The target is the ATP-dependent Clp protease adaptor ClpS from an Armatimonadota bacterium: MSVAEMRTGTATDERQDTGTDAGLTLPRKVVLHNCSCHTFQQVIVALVKSLNMSTDQAEQLAWMVHLTGAAVVYEGDVERCELIASQIEAWAGPGSTGLPLKVTVEE

The starting design is a 67-residue minibinder: FSLEDYFDGESKEEQIKKLKKFLDRFKDKIDRNDDDDDDSSITNKQYRIVYDLLKKAIEEFEKEAEE

The binder's N-terminus sits between the target's Asn34–Thr39 loop and neighbouring helices, while its three helices cover the target's Asp56–Leu67 stretch. All structures are models, and every verdict on binding is computed rather than measured. Each mutant is built on the template, the best design so far, and substitutions always belong to the binder.

## Mutant 1

Glu4→Asp shortens a first-helix side chain resting on target Thr39. Taken alone, it is predicted to bind about as tightly as the template, which stays. Asp4 has no steady partner, so that contact seems dispensable.

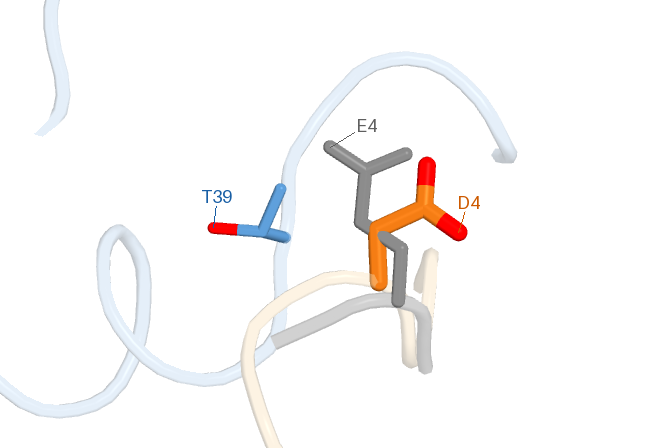
Glu4→Asp beside target Thr39, with the old side chain gray, the new one orange and the target blue. Each close-up shows one of several predicted models, with close polar atoms joined by dashes; the description keeps to bonds found in a majority of the models.

## Mutant 2

Tyr6→Phe removes a hydroxyl from a residue that hydrogen-bonds to target Glu59 and Trp63. With it come Gln46→Arg, Tyr47→Phe and Leu54→Phe, third-helix positions covering target Gln60, Trp63, Met64 and Leu67. Predicted binding falls, and the template stays. The complex cannot be modelled reliably; the missing hydroxyl is one suspect among several.

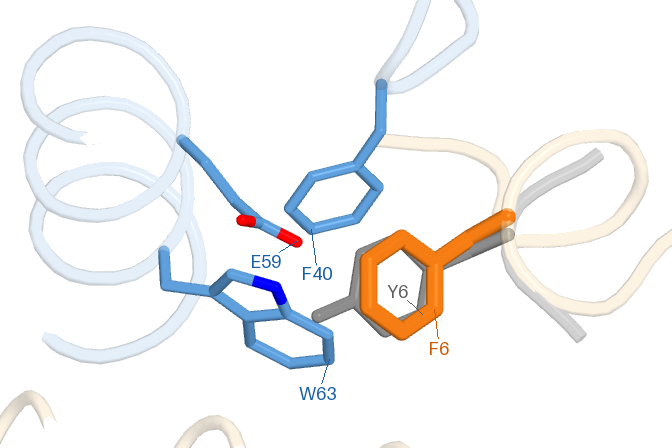
Tyr6→Phe with target Phe40, Glu59 and Trp63.

## Mutant 3

Phe1→Trp enlarges the residue nestled among target Phe40, Val43, Ala62 and Val65. Ser2→Arg alters its neighbour on target Thr39, while Leu19→Gln and Leu54→Lys replace leucines touching target Trp63. Think of this set as a predicted downgrade; it is dropped. The binder's placement becomes uncertain, perhaps through crowding at position 1 or lost hydrophobic cover.

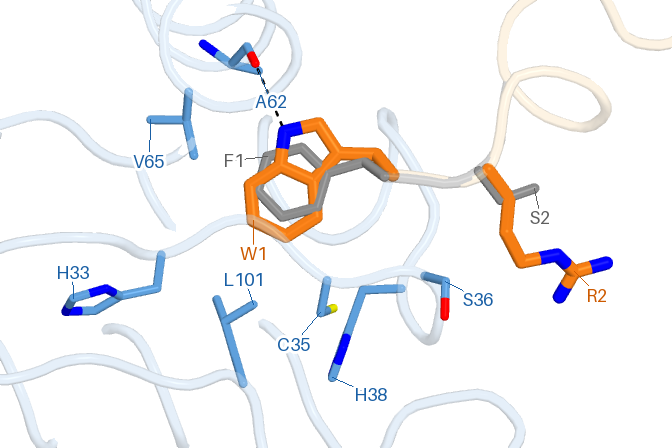
Phe1→Trp and Ser2→Arg near target Cys35, His38, Ala62 and Val65.

## Mutant 4

Arg25→Glu reverses a charge paired with target Asp56 and Glu59. Gln46→Asn and Val50→Ile alter contacts with target Met64, and Leu54→Glu those with Trp63 and Leu67. The template is expected to remain the better binder. No dependable geometry emerges, though acids facing acidic and hydrophobic surfaces are plausible liabilities.

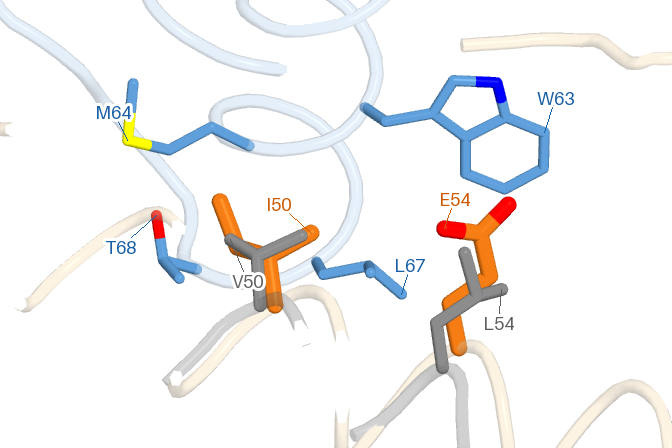
Val50→Ile and Leu54→Glu near target Trp63, Met64 and Leu67.

## Mutant 5

Leu3→Arg puts a charge where leucine lies against target Phe40 and Trp63. The interaction is predicted to be disfavoured, and the template stays. The model leaves the binding mode unresolved; in these surroundings, arginine may not make up for leucine's packing.

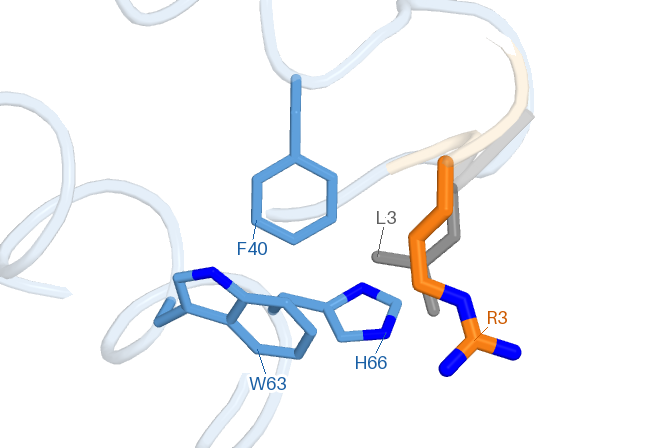
Leu3→Arg with target Phe40, Trp63 and His66.

## Mutant 6

Phe1→Trp returns to the target's pocket, joined by Leu3→Ile, Leu19→Ile and Phe26→Trp, all at positions touching target Trp63. Set against the template, this is a weaker predicted binder and is discarded. It has no trustworthy placement. Every side chain stays hydrophobic, so shape may be the problem.

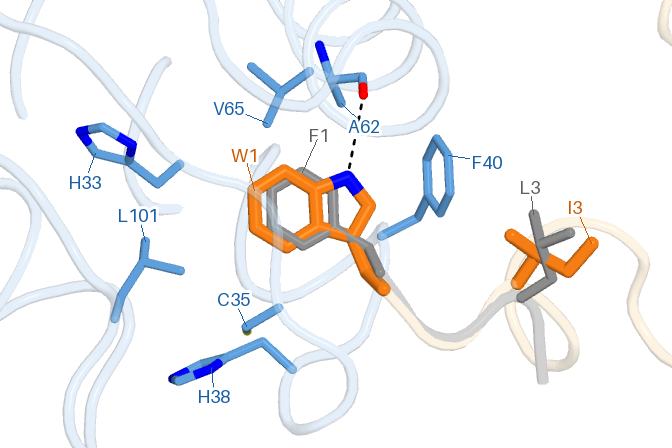
Phe1→Trp and Leu3→Ile near target His38, Phe40 and Val65.

## Mutant 7

Leu3→Ala, Leu19→Arg and Phe26→Arg replace three neighbours of target Trp63, and Val50→Ala trims a contact with target Met64. Together they are predicted to bind less tightly, so the template stays. The modelled complex is unreliable, but stripping so much hydrophobic cover from the indole is a likely cost.

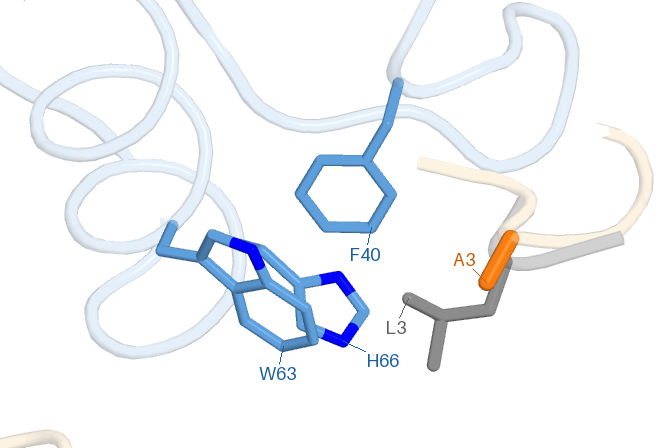
Leu3→Ala with target Phe40, Trp63 and His66.

## Mutant 8

Phe1→Met puts a flexible chain in the target's pocket, and Leu3→Arg revisits the position against target Phe40 and Trp63. Phe22→Leu shrinks a second-helix contact with target Glu59, Gln60 and Trp63; Ala57→Leu enlarges a third-helix residue with no steady partner. Predicted binding rises sharply, and all four enter the template.

Met1 keeps the backbone hydrogen bonds to target Asn34, Cys35 and His66. Arg3 hydrogen-bonds to target His66, and Arg3, Leu22 and Leu57 all touch Trp63. Since Arg3 alone was unfavourable, its effect evidently depends on context. Leu57 may restore hydrophobic cover, but no single substitution can take the credit.

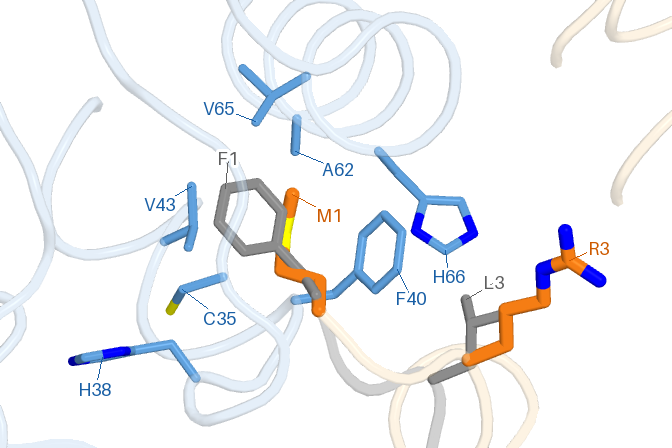
Phe1→Met and Leu3→Arg with target Phe40, Val43, Val65 and His66.

## Mutant 9

Arg25→Lys changes the partner of target Asp56 and Glu59, and Phe26→Tyr adds a hydroxyl beside target Gln60 and Trp63. Leu54→Thr shortens a contact with target Leu67, while Ile30→Val alters a residue without steady target contact. This is a large predicted downgrade and is dropped. Lys25 keeps both salt bridges, but Tyr26 leaves Trp63 and Thr54 only grazes Leu67, so thinner packing may be responsible.

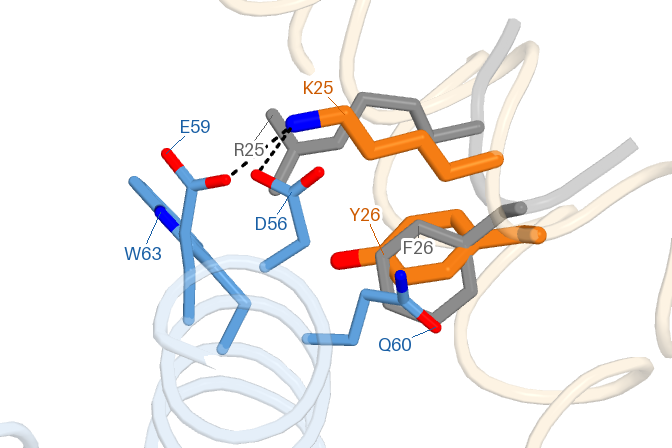
Arg25→Lys and Phe26→Tyr with target Asp56, Glu59, Gln60 and Trp63.

## Mutant 10

Tyr6→Phe removes the hydroxyl bonded to target Glu59. Leu22→Glu and Phe26→Met alter neighbours of target Trp63, and Leu54→Ser shrinks the contact with target Leu67. The template is expected to remain by far the better binder. No convincing arrangement is found; an acid beside Glu59 and reduced hydrophobic contact could both contribute.

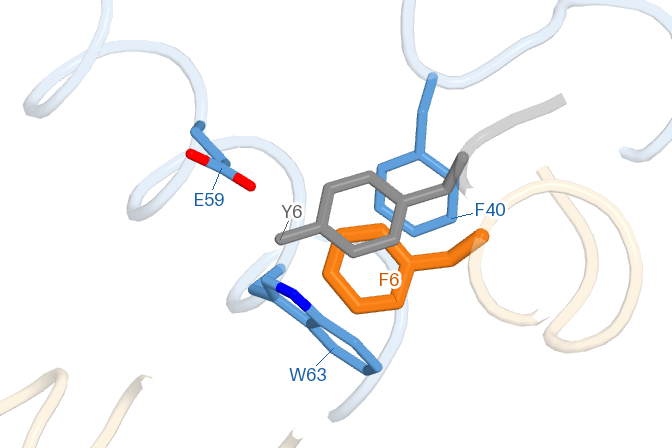
Tyr6→Phe with target Phe40, Glu59 and Trp63.

## Mutant 11

Leu22→Asp replaces a leucine lying against target Glu59 and Trp63. The interaction is predicted to be strongly disfavoured, and the template stays. Asp22 hydrogen-bonds to Trp63 but sits close to Glu59, so repulsion and lost packing probably outweigh the new bond.

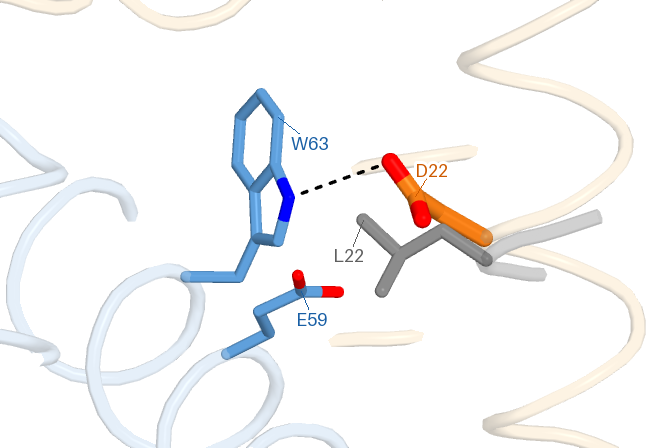
Leu22→Asp with target Glu59 and Trp63.

## Mutant 12

Val50→Ala, now alone, trims the side chain against target Met64. Set against the template, it is a stronger predicted binder and is carried forward. Ala50 still touches Met64, while binder Gln46 gains target Ala71 and a hydrogen bond to the Val72 backbone. The smaller residue may let the third helix settle closer, although some second-helix contacts are lost.

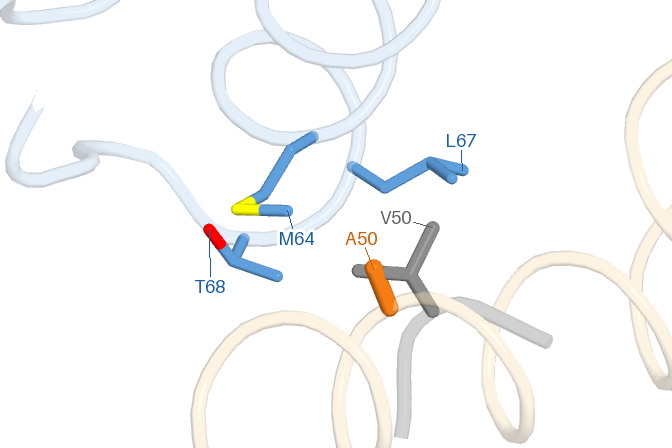
Val50→Ala with target Met64, Leu67 and Thr68.

## Mutant 13

Phe7→Ile replaces a first-helix ring that only brushes target Trp63. Taken alone, it is predicted to bind far less tightly, and the template stays. Ile7 has no steady target contact, and binder Asp5 loses a hydrogen bond to the target Gln41 backbone. These small changes hardly explain the drop; the ring may support the binder's own fold.

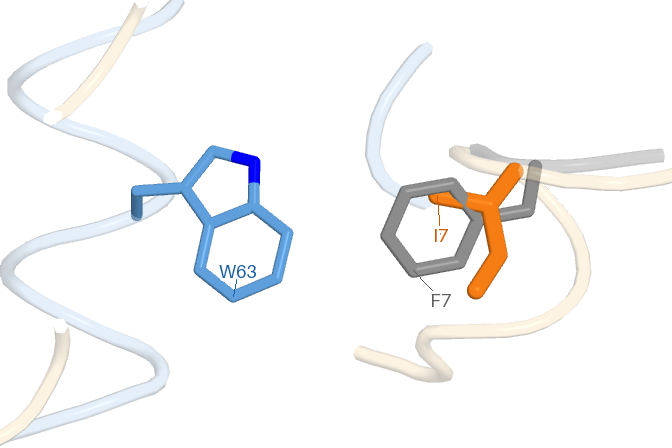
Phe7→Ile beside target Trp63.

## Mutant 14

Asp5→Glu lengthens a residue that touches target Thr39 and hydrogen-bonds to the Phe40 and Gln41 backbone. Phe26→Tyr acts beside target Gln60, while Glu10→Lys and Asn44→Leu change residues without steady target contacts. Predicted binding goes up, and all four join the template.

Glu5 keeps only Thr39, but Tyr26 hydrogen-bonds to the backbone of target Gln60 and Met64, and binder Lys18 pairs with target Glu59. These bonds may explain the gain, though Tyr26 is never tested alone and also appeared in the much poorer mutant 9.

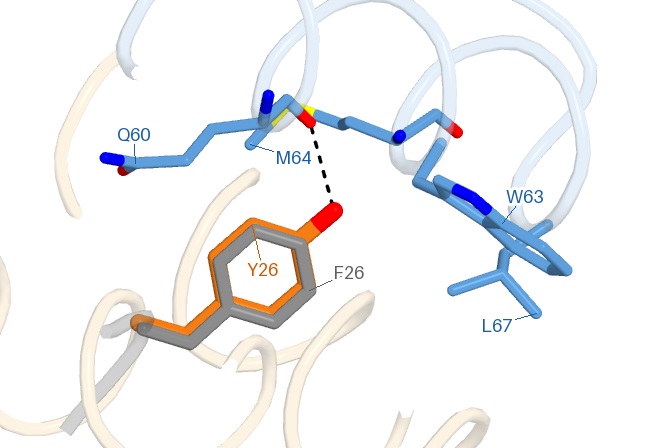
Phe26→Tyr with target Gln60, Trp63, Met64 and Leu67.

## Mutant 15

Gln46→Ile removes the amide bonded to the target Val72 backbone, and Leu57→Met alters a contact with target Trp63. Asp38→Tyr and Thr43→Gln involve no steady target partners. This counts as a predicted downgrade and is dropped. Met57 keeps Trp63, but Ile46 touches only target Met64, so losing the hold on the Ala71–Val72 strand is a likely cause.

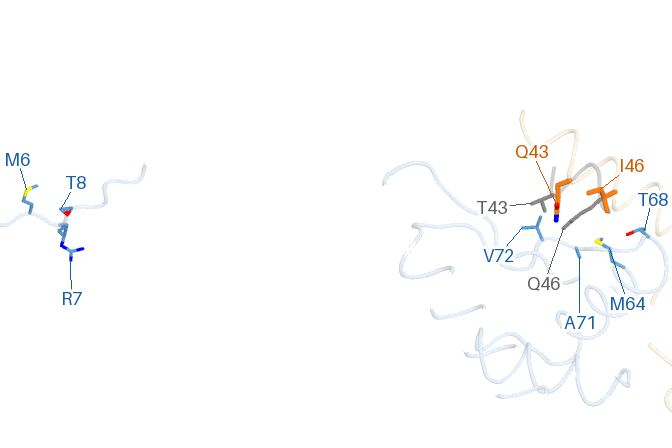
Gln46→Ile and Thr43→Gln near target Met64, Thr68, Ala71 and Val72.

## Mutant 16

Arg25→Lys, now alone, changes the residue that lies on target Gln60 and pairs with Asp56. It is expected to roughly match the template, which stays. Lys25 preserves both contacts, suggesting that either positive side chain serves.

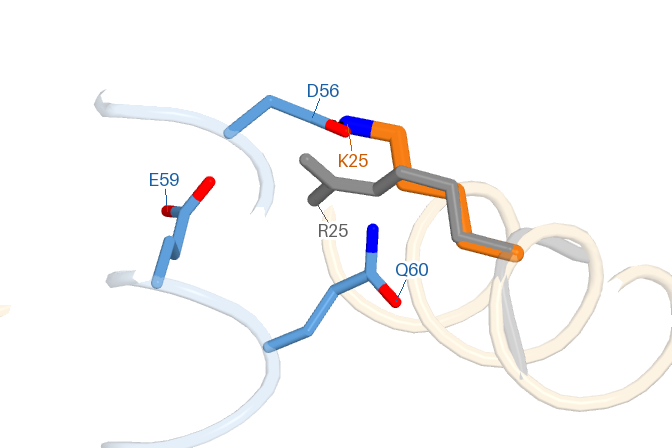
Arg25→Lys with target Asp56, Glu59 and Gln60.

## The final design

The best design is mutant 14, which includes the substitutions of mutants 8 and 12 and is predicted to bind far better than the start: MSREEYFDGKSKEEQIKKLKKLLDRYKDKIDRNDDDDDDSSITLKQYRIAYDLLKKLIEEFEKEAEE

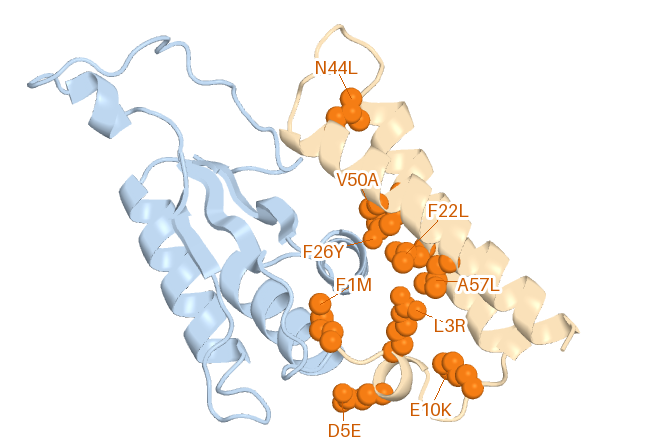
The final complex, with the target pale blue, the binder pale orange and side chains differing from the start as orange spheres.

## What ClpS wants

The predictions favour a binder whose first residue hydrogen-bonds through its backbone to target Asn34, Cys35 and His66. Methionine fills the adjoining pocket in the best design, with binder Arg3 on His66, a pairing that gained only alongside other substitutions. Target Trp63 wants hydrophobic company, supplied by binder Tyr6, Phe7, Leu19, Leu22 and Leu57.

Along the third helix, the models favour a small residue at 50 against target Met64, glutamine at 46 reaching target Val72, and leucine at 54 on target Leu67. The target's acidic Asp56 and Glu59 suit positive residues at binder positions 25 and 18, while the tyrosines at 6 and 26 add hydrogen bonds.

The clearest things to avoid are aspartate at 22 and isoleucine in place of Phe7. Tryptophan at 1, phenylalanine at 6 and every replacement of Leu54 also accompany weaker predicted binding, but only in combinations, so those warnings are less certain.